Biochemist: Which surface of the target does this 66-residue minibinder cover? The target is a cupin domain-containing protein from a Candidatus Bathyarchaeota archaeon.

Target: MGFKLDEWGSFLKVGTGYATDVDGKWCSFLETKKGAYRGNHIHPCDQYTVLLGGSAMVVKEINGQLIEYPMTENEVHVTPKGVAHILVPLEDAILYEWWQGPFEAEPCPGVFDEYTKNRDGPSD

Starting binder: MKKELKKRSFKLNNVPTTLTIYELPNGGYLVEADYSDEPEPVKYESSGSKKELGYIVIMAVLRKLN

In silico complex, binder last:
């Protein structure tokens, strides 16, 4: 079950989000505070993320290993469907994201514990 | 009369942009987008739900990302 429009309202600890469906594709404009995270899950469709300001990385689990991908401002980062990932801001970050379909996510417990243990999450 | 809720600056496809979000007296929202490559700010107004605020924020961003 994906997020619905406006279900990504303000999260007290992680930052403000604004989201809508555009022609069947979920789009979001997000702030993520230093000290928080977003993601920590798997999508059934490709996800595109653009860092608009601040600093962040995406961490992915690939072949049982955690690979850190620092983001470059205004470049599209692709997280392919089926890839477990977590967004980790290094400074307060402003991001734009879209998916090749609706927002749906499956949890991936235990995968990113080293990145979540001292950070605030969106479902907390 | 309108109340500033949030102002943020960033780049959309390398266009410096400032978005300002206001709460209007009628409970609605106004997003004012100052794009550095346009002579005047662009205004997006909604009737007051968070769903409509999300929509106008996304439309302001998509103006320069699409």
């Amino acid at each position: 079950m994906g997020f619905k429009l406006d279900e990504w309202g303000s999260f007290l600890k992680v930052g403000t989000g604004y989201a809508t469906d555009v022609d069947g594709k979920w789009c979001s404009f997000l702030e993520t505070k230093k000290g928080a995270y977003r993601g920590n899950h798997i999508h059934p469709c490709d996800q595109y993320t653009v860092l608009l300001g601040g600093s962040a990385m995406v961490v992915k689990e690939i072949n049982g290993q955690l690979i850190e991908y620092p983001m470059t401002e205004n470049e599209v980062h692709v997280t392919p469907k089926g890839v477990a990932h977590i967004l980790v801001p290094l400074e307060d970050a402003i991001l734009y994201e879209w998916w090749q379909g609706p927002f749906e996510a499956e949890p991936c417990p235990g995968v990113f514990d080293e990145y979540t243990k001292n950070r605030d999450g969106p479902s907390d | 009369m309108k109340k500033e809720l949030k102002k943020r600056s960033f780049k959309l496809n390398n266009v410096p942009t400032t978005l300002t979000i206001y709460e209007l007296p009628n409970g609605g929202y106004l997003v004012e987008a100052d794009y550095s490559d346009e002579p005047e700010p662009v205004k997006y107004e909604s009737s007051g739900s968070k769903k409509e605020l999300g929509y106008i924020v996304i439309m302001a961003v998509l103006r320069k990302l699409n």

Structural biologist: Mostly a face of β-strands bearing the target's Tyr18, Phe29, Leu52, Ile94 and Tyr96, along with the charged Glu31 and, in a loop, Asn74. The binder lays its first strand and its helix across it. Every structure and binding effect we discuss is computed, not measured.

Biochemist: Each step modifies the best binder so far, the reference. What comes of Lys51 to Met with Val57 to Leu?

Structural biologist: Predicted affinity decreases, so the starting design remains the reference. In its helix, Lys51 rests against target Leu5, and Val57 against target Tyr18 and Phe29. The variant cannot be placed reliably, leaving its contacts unknown, and neither substitution can be blamed alone.

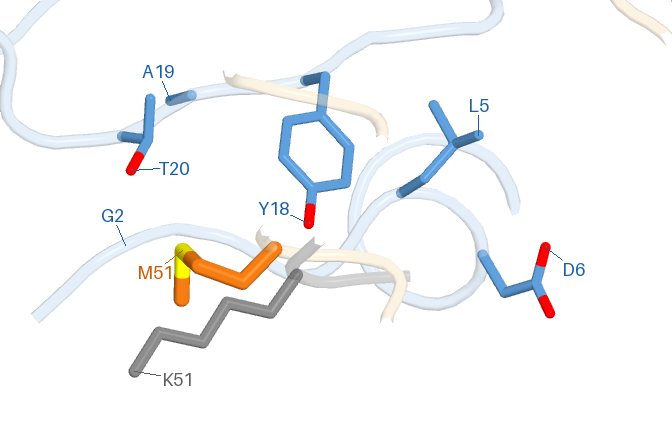
Lys51 to Met near target Leu5 and Asp6, with the old side chain gray, the new one orange and target residues blue. The close-ups each come from a single predicted structure, whose polar contacts are dashed; the text follows the consensus of the predictions, so the two can differ.

Biochemist: And Ile21 to Leu, in the second strand?

Structural biologist: Predicted affinity is essentially unchanged, and Ile21 stays. Isoleucine lies against target Tyr18, whereas leucine only grazes it, suggesting that this contact contributes little.

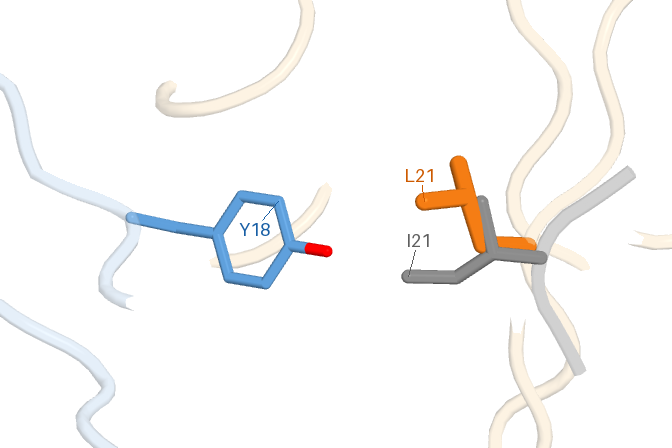
Ile21 to Leu beside target Tyr18.

Biochemist: What about Leu62 to Gln, in the helix?

Structural biologist: That is predicted to stabilize the complex, and it becomes the reference. Leucine leans on target Tyr96, while glutamine hydrogen-bonds to it. Tyrosine carries a hydroxyl as well as a ring, so a polar partner plausibly suits this spot better.

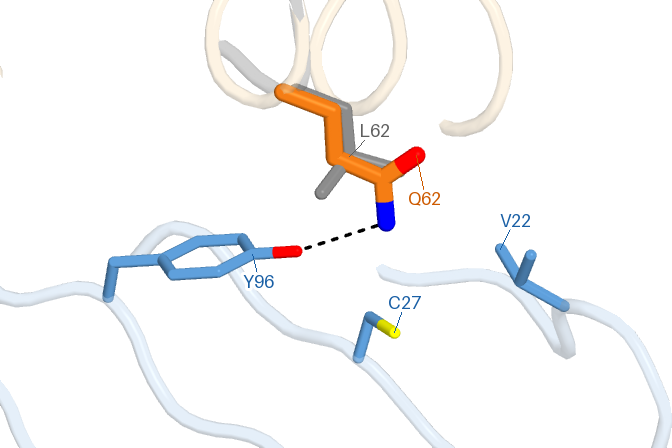
Leu62 to Gln with target Val22, Cys27 and Tyr96.

Biochemist: Does Ser9 to Thr, in the first strand, change anything?

Structural biologist: The variant is expected to bind about equally well, so Ser9 remains. Either residue merely brushes target Ile94, and the added methyl apparently finds little to do.

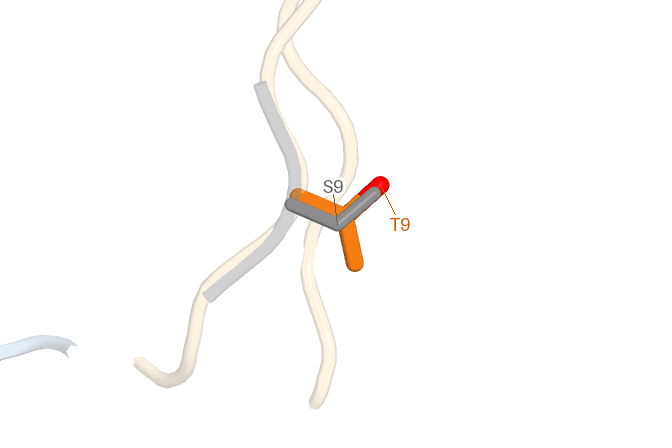
Ser9 to Thr, with no target residue near enough to draw.

Biochemist: How does Ile58 to Phe fare?

Structural biologist: Predicted affinity decreases sharply, and the reference keeps Ile58. From the helix, isoleucine nestles among target Thr20, Cys27, Ser28 and Tyr96. Phenylalanine yields no dependable model of the complex, but a reasonable inference is that its rigid ring is too bulky for that space.

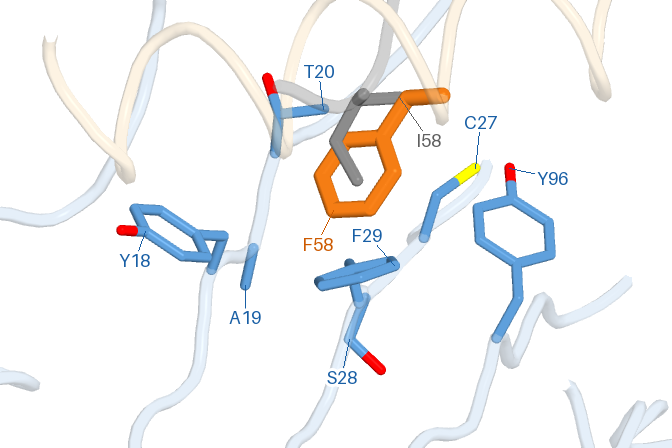
Ile58 to Phe amid target Thr20, Cys27, Ser28, Phe29 and Tyr96.

Biochemist: And its neighbor, Val57 to Pro?

Structural biologist: This is expected to be a much weaker binder, and it is dropped. Valine covers target Tyr18 and Phe29; with proline, the binder's placement is uncertain. Proline lacks the amide hydrogen needed for helical hydrogen bonding, so it probably distorts the helix where it meets those rings.

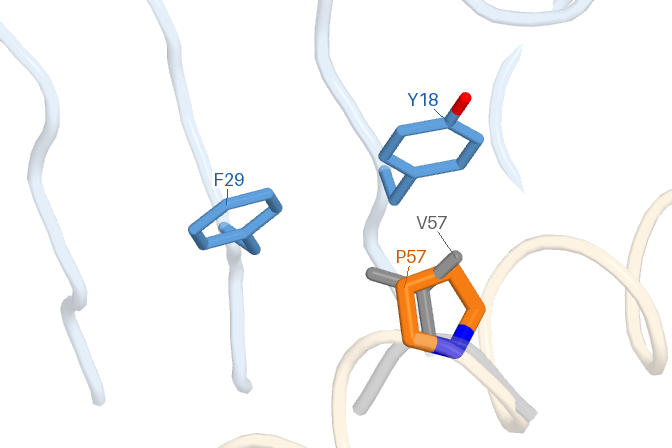
Val57 to Pro facing target Tyr18 and Phe29.

Biochemist: Back in the first strand, what does Leu12 to Phe do?

Structural biologist: It is predicted to destabilize the complex, so Leu12 stays. Both side chains reach target Leu52, but the backbone of binder Asn14 loses its hydrogen bond to target Asn74, even as binder Lys51 gains contact with target Leu5. The larger ring may displace the adjoining binder loop.

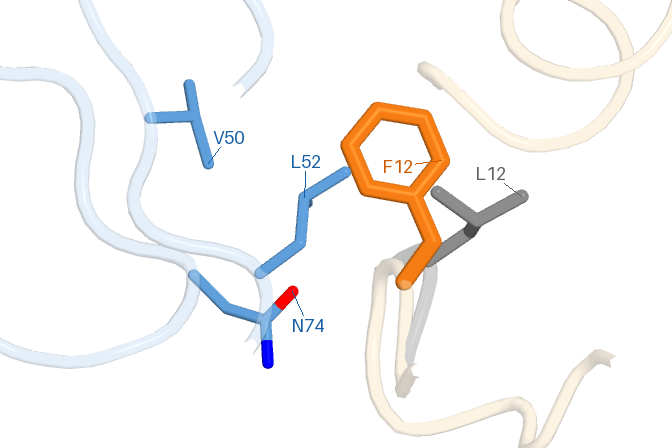
Leu12 to Phe near target Val50, Leu52 and Asn74.

Biochemist: What happens with Lys11 to Arg?

Structural biologist: Predicted affinity holds steady, and the reference is unchanged. Both residues use their backbone to hydrogen-bond with the target, at the Leu52 backbone and at Asn74. Exchanging one long, positive side chain for another leaves those bonds intact.

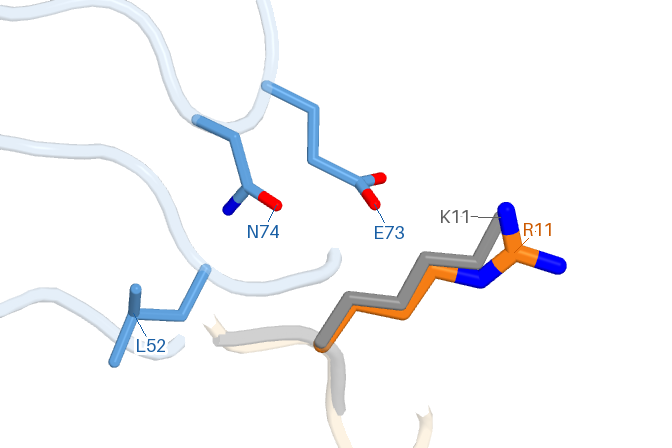
Lys11 to Arg alongside target Leu52, Glu73 and Asn74.

Biochemist: And Lys11 to Pro?

Structural biologist: Predicted affinity decreases, so lysine is retained. Proline touches target Glu73, but the backbone bonds to target Leu52 and Asn74 disappear, as does the bond from binder Asn14 to Asn74. Since arginine is tolerated, the likely problem is proline's constrained backbone and missing amide hydrogen, both ill suited to strand pairing.

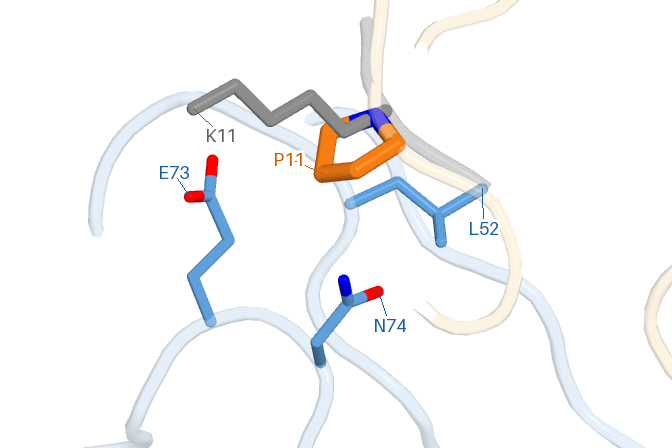
Lys11 to Pro alongside target Leu52, Glu73 and Asn74.

Biochemist: What about a step pairing Lys6 to Arg with Tyr55 to Leu?

Structural biologist: The complex is predicted to be about as stable, and neither is adopted. In the first strand, Arg6 keeps lysine's salt bridge to target Glu31 and hydrogen bond to target Thr16, though it no longer packs against target Tyr18 or Glu31. In the helix, Leu55 meets target Thr20 as tyrosine does. The preserved interactions may be enough.

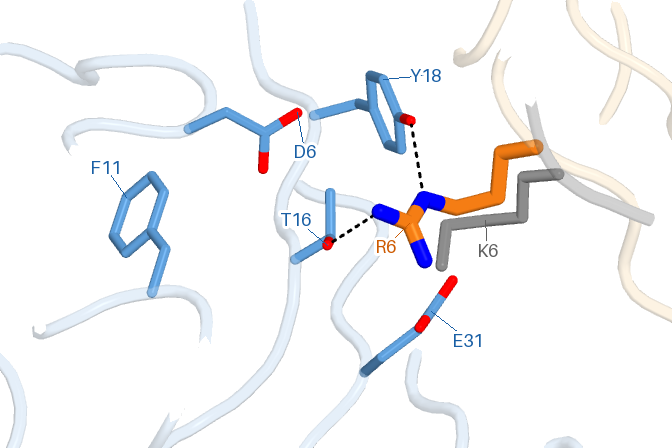
Lys6 to Arg near target Thr16, Tyr18 and Glu31.

Biochemist: And Ile56 to Leu together with Lys64 to Arg?

Structural biologist: Predicted affinity increases, and both enter the reference. Neither helix position touches the target consistently, before or after. Binder Ile58 gains contact with target Ala19, perhaps through a subtle shift of the helix, but the contacts do not really explain the gain or show which substitution matters.

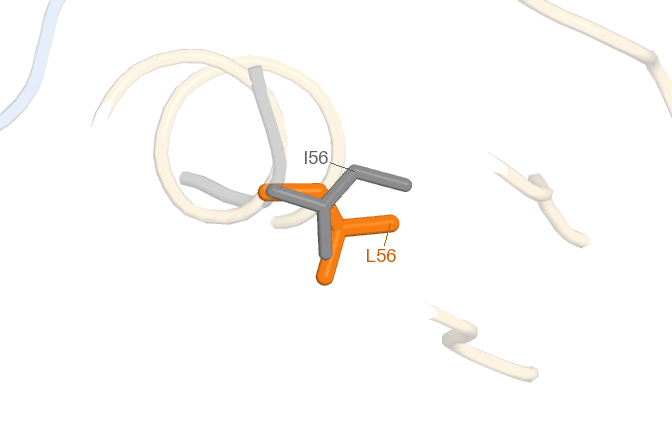
Ile56 to Leu, with no target residue close enough to show.

Biochemist: How does Met59 to Leu turn out?

Structural biologist: A weaker binder is expected, so Met59 stays. Methionine extends from the helix to target Val22, while leucine makes no lasting contact, possibly because it is shorter and branched. Binder Lys6 also loses its packing against target Thr16.

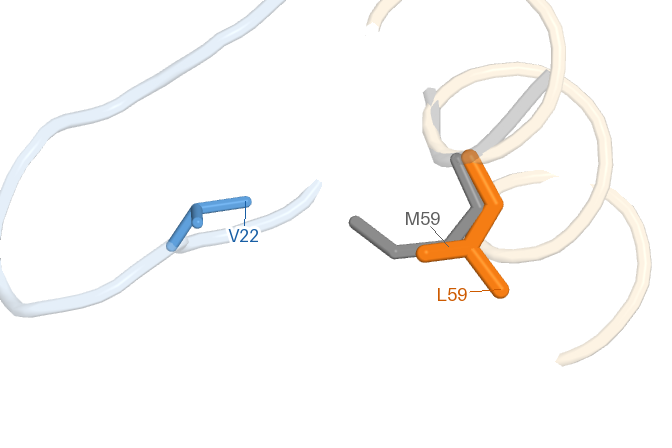
Met59 to Leu near target Val22.

Biochemist: What follows from Leu5 to His with Arg8 to Ser, both in the first strand?

Structural biologist: There is no appreciable change in predicted affinity, and neither is carried forward. Position 5 has no persistent target partner either way. Arg8 lies against target Glu31 and forms a salt bridge with it; serine offers a hydrogen bond instead, which may compensate.

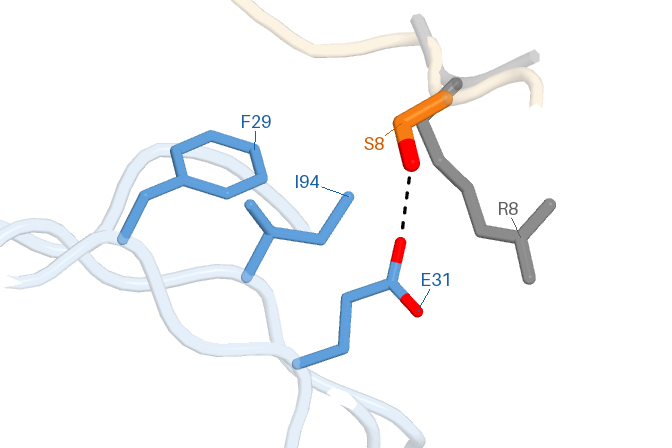
Arg8 to Ser with target Phe29, Glu31 and Ile94.

Biochemist: And Lys50 to Gln with Val57 to Thr, in the helix?

Structural biologist: Together they are predicted to destabilize the complex, and the reference stands. Gln50 loses lysine's faint contact with target Leu5. Thr57 still meets target Tyr18 and Phe29, but binder Lys6 and Ile21 stop packing against Tyr18, and Lys6 against target Thr16. A hydroxyl may suit this aromatic patch less than valine's methyl, although the step does not separate the substitutions.

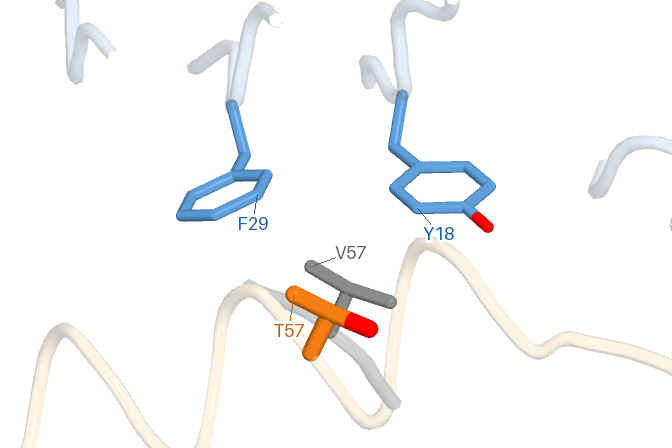
Val57 to Thr facing target Tyr18 and Phe29.

Biochemist: What does Gly54 to Ser do?

Structural biologist: It is expected to make a stronger binder, which becomes the reference. Glycine only skims target Leu5, Tyr18, Ala19 and Thr20. Serine settles against Tyr18 and Ala19 and hydrogen-bonds to the Ala19 backbone, so it probably fills a small gap beneath the helix. Elsewhere, binder Lys11 gains a salt bridge to target Glu73, while binder Lys6 and Ile58 lose packing against target Thr16 and Ala19, respectively.

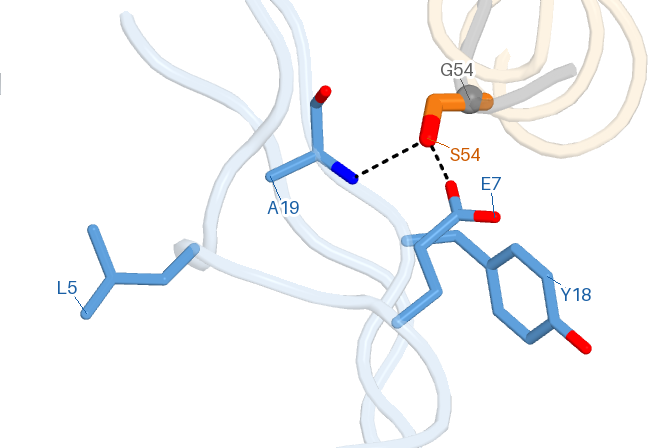
Gly54 to Ser among target Leu5, Glu7, Tyr18 and Ala19.

Biochemist: And Phe10 to Val, in the first strand?

Structural biologist: Predicted affinity decreases, so Phe10 is kept. Valine touches the same target residues, Phe29, Leu52 and Ile94, and binder Leu19 gains contact with Phe29, so the partners alone do not explain the loss. Presumably the smaller side chain buries this hydrophobic patch less completely.

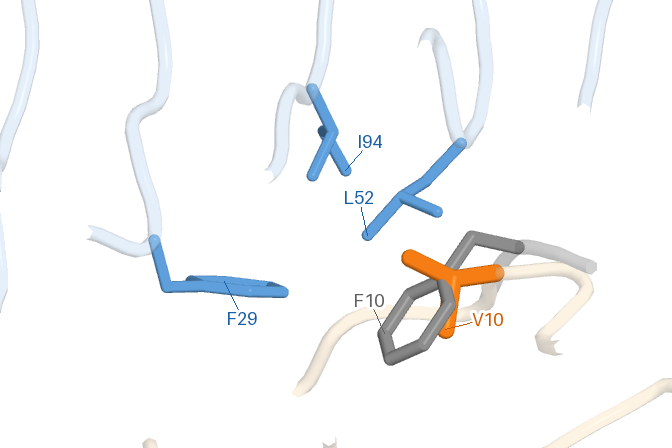
Phe10 to Val against target Phe29, Leu52 and Ile94.

Biochemist: Which design comes out best overall?

Structural biologist: The one combining Leu62 to Gln, Ile56 to Leu, Lys64 to Arg and Gly54 to Ser. It is expected to be a far stronger binder than the starting design, and its interface is modelled with confidence.

Final binder: MKKELKKRSFKLNNVPTTLTIYELPNGGYLVEADYSDEPEPVKYESSGSKKELSYLVIMAVQRRLN

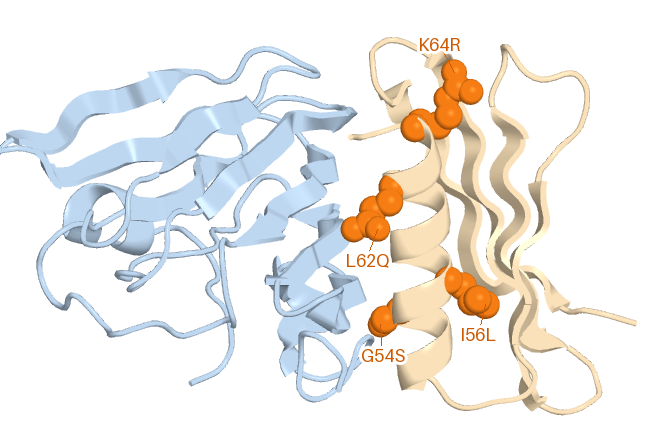
The whole final complex, with the target pale blue, the binder pale orange and side chains that differ from the start as orange spheres.

Biochemist: So what does this target want from a binder?

Structural biologist: The predictions favor a hydrophobic center with well-matched sizes: binder Phe10 over target Phe29, Leu52 and Ile94, binder Val57 on target Tyr18 and Phe29, and binder Ile58 against target Thr20, Cys27 and Ser28. They also favor leucine at binder position 12 beside target Leu52, and methionine's reach from position 59 to target Val22.

Around that center they favor hydrogen bonds, from binder Ser54 to the target's Ala19 backbone, from binder Gln62 to target Tyr96, and from the binder backbone at positions 11 and 14 to target Asn74, with position 11 also pairing with target Leu52. Positive side chains at binder positions 6, 8 and 11 complement target Glu31 and Glu73, though Arg8 appears replaceable. Binder Leu56 and Arg64 are favored as a pair, for unclear reasons.

In the binder, the predictions argue against proline at 11 or 57, phenylalanine at 12 or 58, shorter side chains at 10 or 59 and, more tentatively, a larger or polar residue at 57.